# Mutating a minibinder against a Chryseobacterium DUF4919 protein

The starting design was a 78-residue helical minibinder, modelled against a DUF4919 domain-containing protein from Chryseobacterium.

Target sequence: MKKGLAILVLFIFSFFKAQNPIDFDDVKSKVQDSTGQYFYEKLVYKFGYLPTTLDSIESKYLYYGQSYKIKAKEKRIIPVGDFMEKKRRKQYKEAIEEGEKILKEDPVSLEIIGALIQLYEKSDKENPLFPLRINQFRVLVNAIIHNVEEKNDDKIYTVMSVVDEYIIGGVLDYNLYTMRRKSERTSNGIIDYWKSGKKRISFLVHYPKE

Starting binder: MLDELENEGVIDDDLREFMEKYQGRNIFALARFIDRVRRYIVKHGETPSRKTVIEILKEFEPDMDDEIKKMLKKLEKQ

This is the structural model for those sequences.
Amino acid sequence: MKKGLAILVLFIFSFFKAQNPIDFDDVKSKVQDSTGQYFYEKLVYKFGYLPTTLDSIESKYLYYGQSYKIKAKEKRIIPVGDFMEKKRRKQYKEAIEEGEKILKEDPVSLEIIGALIQLYEKSDKENPLFPLRINQFRVLVNAIIHNVEEKNDDKIYTVMSVVDEYIIGGVLDYNLYTMRRKSERTSNGIIDYWKSGKKRISFLVHYPKE
Amino acid sequence: MLDELENEGVIDDDLREFMEKYQGRNIFALARFIDRVRRYIVKHGETPSRKTVIEILKEFEPDMDDEIKKMLKKLEKQ
């Protein structure tokens, strides 16, 4: 049943064209309202245990609300170096443990979830966290893909970091490392326009104002 | 990405050399650095000075190996 529903959602998705840009004032107000159904801690809890039960609105607030939650202090860089080194050296158990620790501090990290999927696939396919991380990755990717804006044959996706920009590019079969970039400052962040021949894709990278 | 940062005056030849080596150790290192510089520009409305760029890079020291940290220290001393 869920597999058939997921296929149907993908098919329906091909009929929707452009969507409005994300309203970050709305996102902020919803995720900070401790009495509301979109309070960020409620979304993170649901995402952690039951990611497939998040609807498209919850998924939007989960991904785009990450910088607006009440406890969002100035973002400190979460170190990933030890994790990446253990992964590179194929120290799978230790890498998985480190990646899971990082994910507790940054539960919506596409990078860490994607890396954990690779680690489970190679070393511990029977771990119940493997399918959980796959479902979480899909939820976040779908939240981003649902908010594409089409403008004069251009597709503009909204992401919360340049790291996510590269990951989503890869998911959509664009190797951004091989493409030319031109950037433009806007009121909501910076748009990166990528081009290689006839291939084009664009991202608005959102940076909250303090 | 490095060309654009250099054209905007964010990095000079020495910082570019550092970033090329550092990004070889961590596939998303440049992406994270760009995000941090962009947040500075959005907050302050100006391109960070060389000193500020080095201060931003020091925030990433927990992700750096000893060789990269040594290079960063050399840049800090001019």

The binder's third helix lay across the target's Val162, Val163 and Tyr207, while its first helix reached Arg181 on a target strand. Phe28, in a binder loop, rested against the target's Glu111, Val163 and Ile167. The fourth helix met the target from Ile77 to Gly81, a stretch that was mostly loop.

None of these binders was made or assayed, so every structure and binding effect here is a prediction. A script chose the mutations, and each variant was built on the running best and compared with it.

## R39E

The binder's Arg39, on helix 3, leaned against the target's Tyr207. Reversing its charge left predicted binding about the same. Glu39 kept that contact and formed a salt bridge with the target's Lys75, with no evident benefit. The starting design remained the running best.

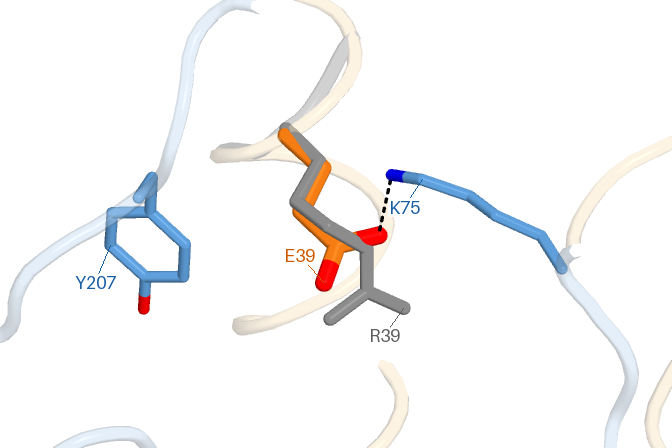
R39E near the target's Lys75 and Tyr207, with the old side chain in gray, the new one in orange and target residues in blue. Dashes in these pictures mark polar contacts in a single prediction; only those that persist from model to model count as bonds in the text.

## R38E

Next door, the binder's Arg38 touched the target's Ile190, hydrogen-bonded to Ser183 and Tyr207, and paired with Asp192, though it also sat near the positive Arg181. With glutamate here, predicted binding was weaker.

Glu38 gained a salt bridge to Arg181, but lost the Ser183 hydrogen bond and put a negative charge beside Asp192. With both charges present on the target, the reversal probably just traded one repulsion for another while giving up a polar contact. It was dropped.

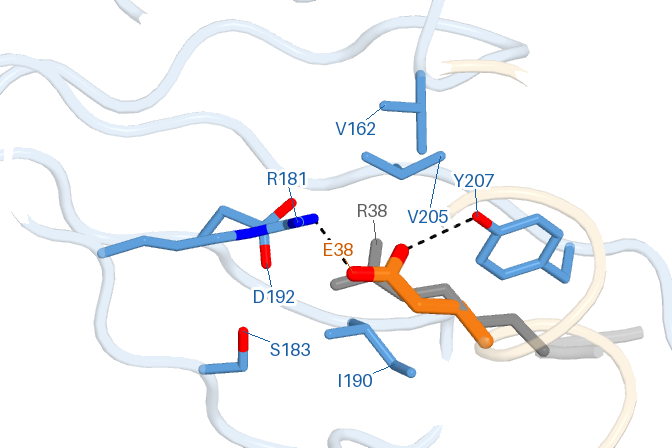
R38E among the target's Arg181, Ser183, Ile190, Asp192 and Tyr207.

## I41W/G45S

The binder's Ile41, on helix 3, and Gly45, in the following loop, only grazed the target's Arg185. Computed binding barely moved when both were replaced. Trp41 lay against the target's Arg185 and Ile190, while Ser45 found no lasting partner. The added contact brought no net gain, and neither mutation was kept.

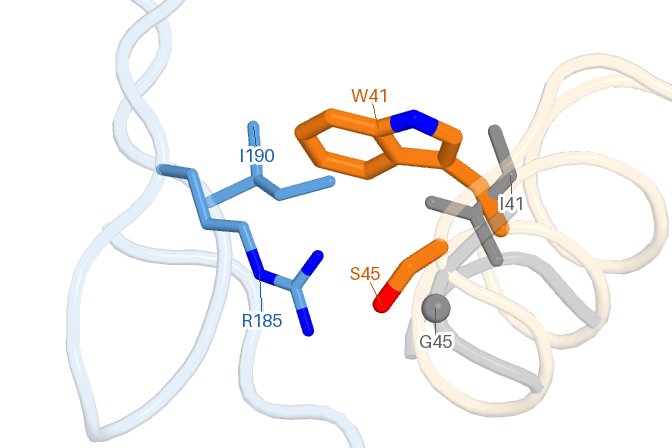
I41W/G45S with the target's Arg185 and Ile190.

## E4M/D63N

On binder helix 1, Glu4 formed a salt bridge with the target's Arg181 and a hydrogen bond with Ser183. On helix 4, Asp63 touched the target's Pro79 and Val80 and hydrogen-bonded to the backbone of Val80 and Gly81. This variant was predicted to bind about as well as the running best.

Met4 settled against the target's Val162, Arg181 and Trp194, and the binder's Asp3 took over the salt bridge. Asn63 preserved the backbone hydrogen bonds. Such compensation may explain the even result. The starting design stayed in place.

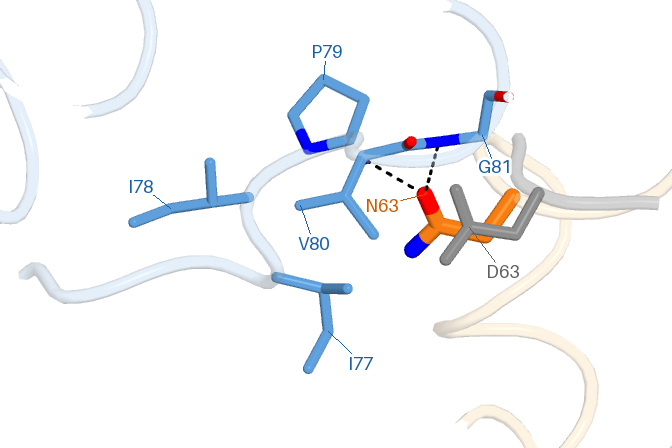
D63N beside the target's Pro79, Val80 and Gly81.

## R36N/R38A

Both arginines sat on binder helix 3: Arg36 had no stable target contact, whereas Arg38 held its network around the target's Ser183, Asp192 and Tyr207. Computed binding went down sharply.

Ala38 touched only Tyr207, and Asn36 just brushed the target's Ile77. Stripping position 38 of its bulk and polar groups was the likelier cause, although the mutations were not tried separately. Both were discarded.

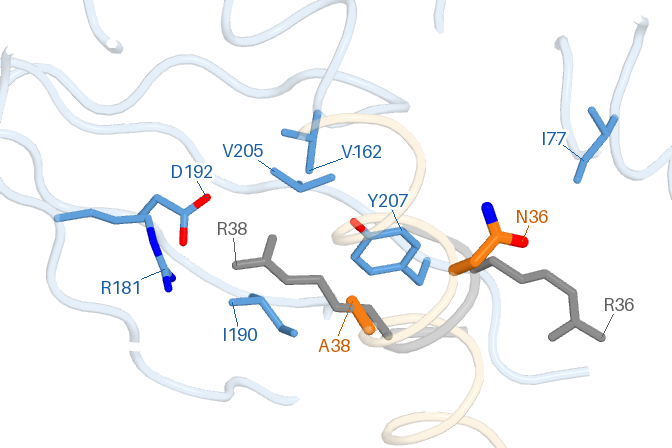
R36N/R38A with the target's Ile77, Ile190, Asp192 and Tyr207.

## R38Y/V42F

This variant replaced the binder's Arg38 again, along with Val42, which sat a helical turn away against the target's Lys209. The pair was predicted to improve binding.

Tyr38 nestled against the target's Val162, Ile190, Asp192, Val205 and Tyr207, and hydrogen-bonded to Arg181, Ser183 and Asp192. A neutral ring with a hydroxyl plausibly suited this mix of hydrophobic surface and opposing charges. Phe42 spread over the target's Ser187, Asn188, Gly189, Tyr207 and Lys209, with a backbone hydrogen bond to Arg185. The binder's Glu8 also replaced Glu4 as the salt-bridge partner of Arg181.

Neither mutation could be credited alone. Together they became the running best.

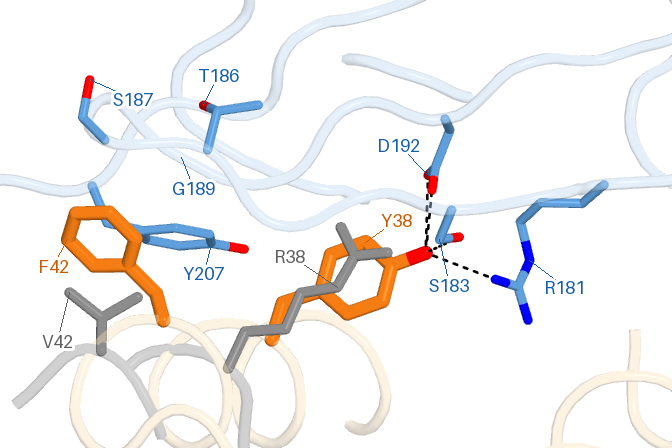
R38Y/V42F with the target's Arg181, Ser183, Ser187, Gly189, Asp192 and Tyr207.

## N26F

Asn26, in a binder loop, made only glancing contact with the target's Val80 and Met84. Phenylalanine in its place was predicted to bind better.

The ring covered the target's Val80, Gly81 and Met84, probably burying a nonpolar patch that the small, polar asparagine had left open. Nearby, the binder's Arg25 gained a salt bridge to the target's Glu85, and Phe28 reached the target's Tyr166. N26F joined R38Y/V42F in the running best.

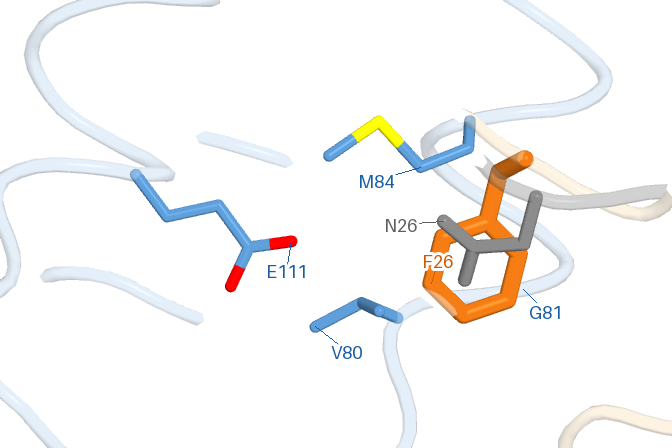
N26F with the target's Val80, Gly81 and Met84.

## I41V

In the running best, the binder's Ile41 hydrogen-bonded through its backbone to the target's Arg185. Trimming it to valine made little difference to predicted binding. The bond survived, as one might expect of a backbone contact, and the mutation was not carried forward.

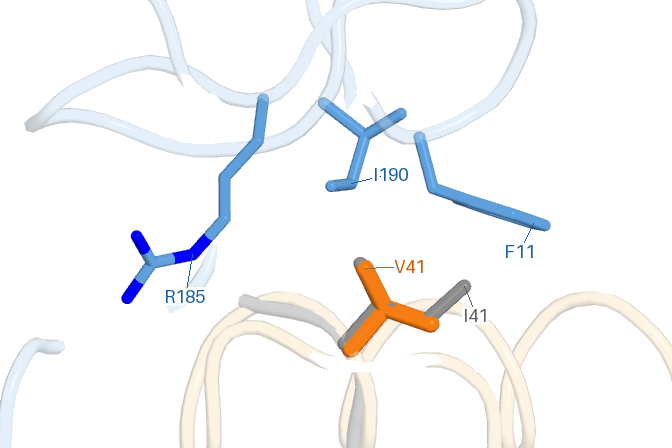
I41V near the target's Arg185 and Ile190.

## E59K

Glu59, on binder helix 4, rested on the target's Ile77. The switch to lysine was expected neither to help nor to hurt. Lys59 touched the same isoleucine, suggesting that the side chain's carbon stem mattered more than its charge. The running best kept glutamate.

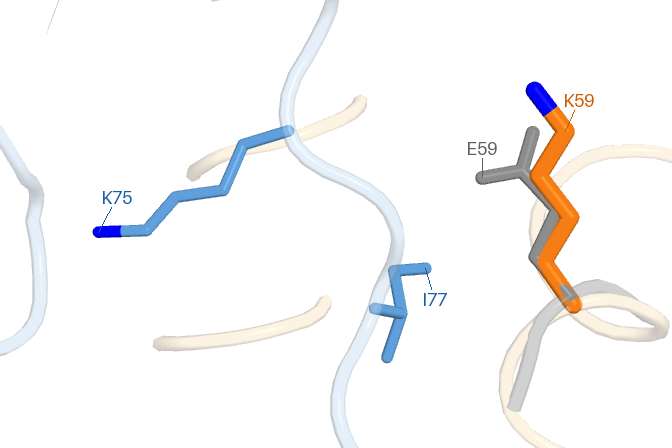
E59K beside the target's Lys75 and Ile77.

## R39I/D63V

The binder's Arg39 still lay on the target's Tyr207, and Asp63 still hydrogen-bonded to the backbone of the target's Val80 and Gly81. Making both hydrophobic was expected to hurt binding.

Ile39 held on to Tyr207, but Val63 lost those hydrogen bonds and touched the target's Ile77 instead. The binder's Arg25 and Arg32 also lost polar contacts. Unlike aspartate or asparagine, valine has no side-chain oxygen to offer the backbone, making position 63 the main suspect, though it was not isolated. The pair was set aside.

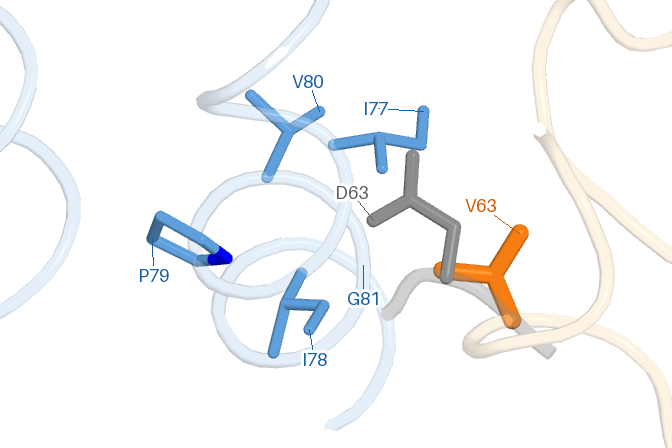
D63V along the target's Ile77, Pro79, Val80 and Gly81.

## A31L/F60I

Ala31, on binder helix 3, fitted against the target's Val163 and Tyr166, while Phe60, on helix 4, contacted the target's Ile77. Predicted binding was much weaker after the double mutation.

Leu31 reached no new partners, Ile60 no longer held the target, and the binder's Phe26 came away from its patch. Leucine may have crowded a close fit, or losing the Phe60 ring may have unsettled the binder's packing. The contacts could not distinguish these explanations, and neither change was retained.

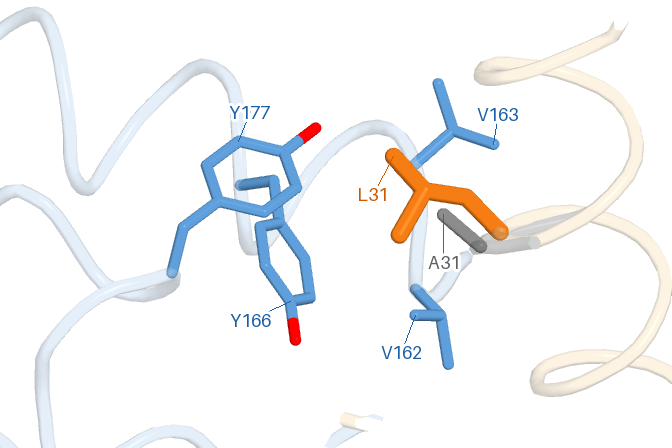
A31L with the target's Val162, Val163 and Tyr166.

## D35R

From the middle of binder helix 3, Asp35 touched the target's Ser161 and hydrogen-bonded to Tyr207 and the backbone of Val162. Arginine here was predicted to impair binding.

Arg35 stayed against Ser161 and Val162 and kept its backbone bond to Tyr207, but the side-chain hydrogen bonds vanished. The site apparently called for a short acceptor, and arginine is a long donor. New bonds from the binder's Arg36 and Arg39 to the backbone of the target's Glu74 did not compensate, so Asp35 stayed.

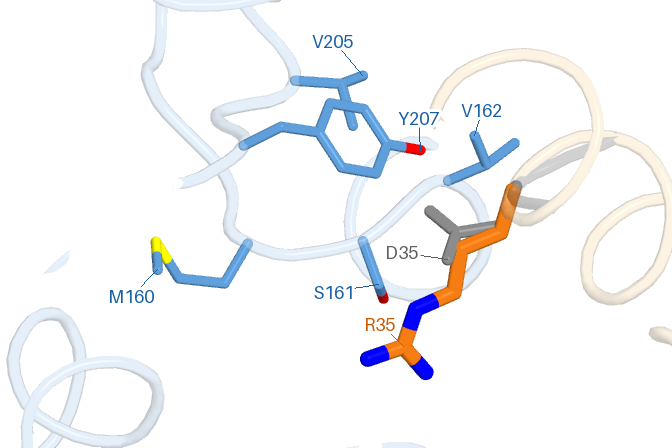
D35R with the target's Ser161, Val162 and Tyr207.

## F28W/P62I

The binder's loop residue Phe28 sat among the target's Glu111, Val163, Tyr166 and Ile167, and Pro62, on helix 4, touched the target's Pro79. With both mutated, computed binding went down.

Ile62 kept the Pro79 contact. Trp28, however, moved onto the target's Val80, Gly81 and Met84, while the binder's Phe26 lost Val80 and Gly81. The larger ring may have fitted the original site poorly and displaced its neighbor, although a contribution from P62I could not be excluded. The running best was unchanged.

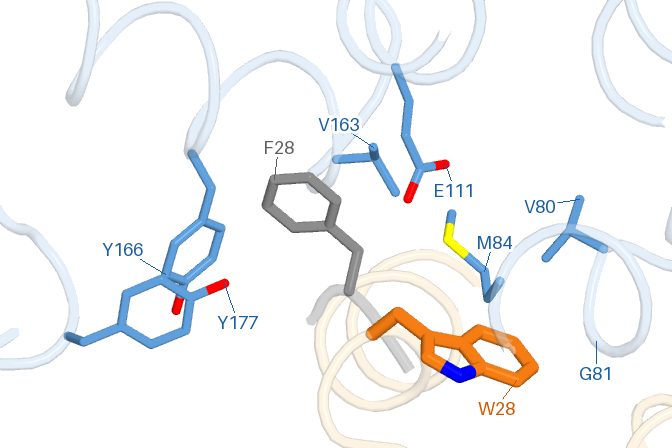
F28W with the target's Val80, Gly81, Met84, Glu111, Val163 and Tyr166.

## R39N

This mutation shortened and neutralized the binder's Arg39, which lay against the target's Tyr207. Computed binding held roughly level. Asn39 still reached the tyrosine, so the contact seemed not to require a long side chain. Arginine was retained.

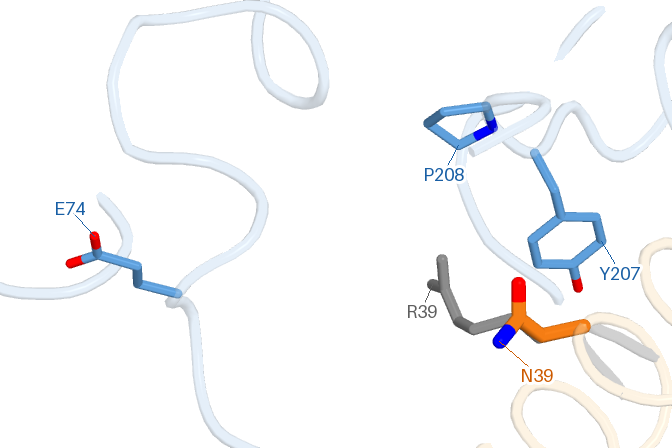
R39N near the target's Glu74, Tyr207 and Pro208.

## R39K

Lysine preserved the positive charge of the binder's Arg39 beside the target's Tyr207. Predicted binding was essentially unchanged. Lys39 made the same contact and was not adopted. Acidic, neutral and basic residues had all fared alike here, pointing to a tolerant position.

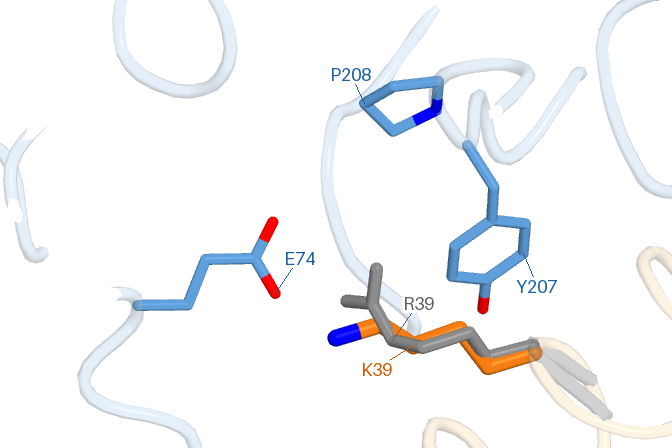
R39K near the target's Glu74, Tyr207 and Pro208.

## The final design and what the target wants

The best design overall carried N26F/R38Y/V42F. It was predicted to bind far better than the start, with a confidently modelled interface.

Final binder: MLDELENEGVIDDDLREFMEKYQGRFIFALARFIDRVYRYIFKHGETPSRKTVIEILKEFEPDMDDEIKKMLKKLEKQ

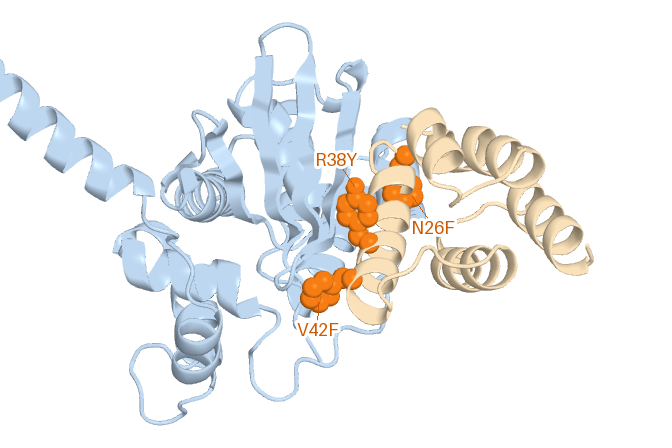
The final complex, with the target in pale blue, the binder in pale orange and side chains that differ from the start as orange spheres.

The predictions favored aromatic rings at several binder positions. Phenylalanine at 26 covered the target's Val80, Gly81 and Met84. Tyrosine at 38, between the target's Arg181 and Asp192, was favored together with phenylalanine at 42, over the target's Ser187 to Gly189.

They also favored keeping short hydrogen-bond acceptors: the binder's Asp35 facing the target's Val162 and Tyr207, and aspartate or probably asparagine at 63 facing the backbone of the target's Val80 and Gly81. The binder's Phe28, Ala31 and Phe60 looked best left alone, though that evidence came from paired mutations. Binder positions 39, 41 and 59 appeared flexible in their choice of residue.

By these predictions, the changes to avoid were glutamate at binder position 38, arginine at 35 and, less certainly, alanine at 38, valine at 63 or extra bulk at 28 and 31.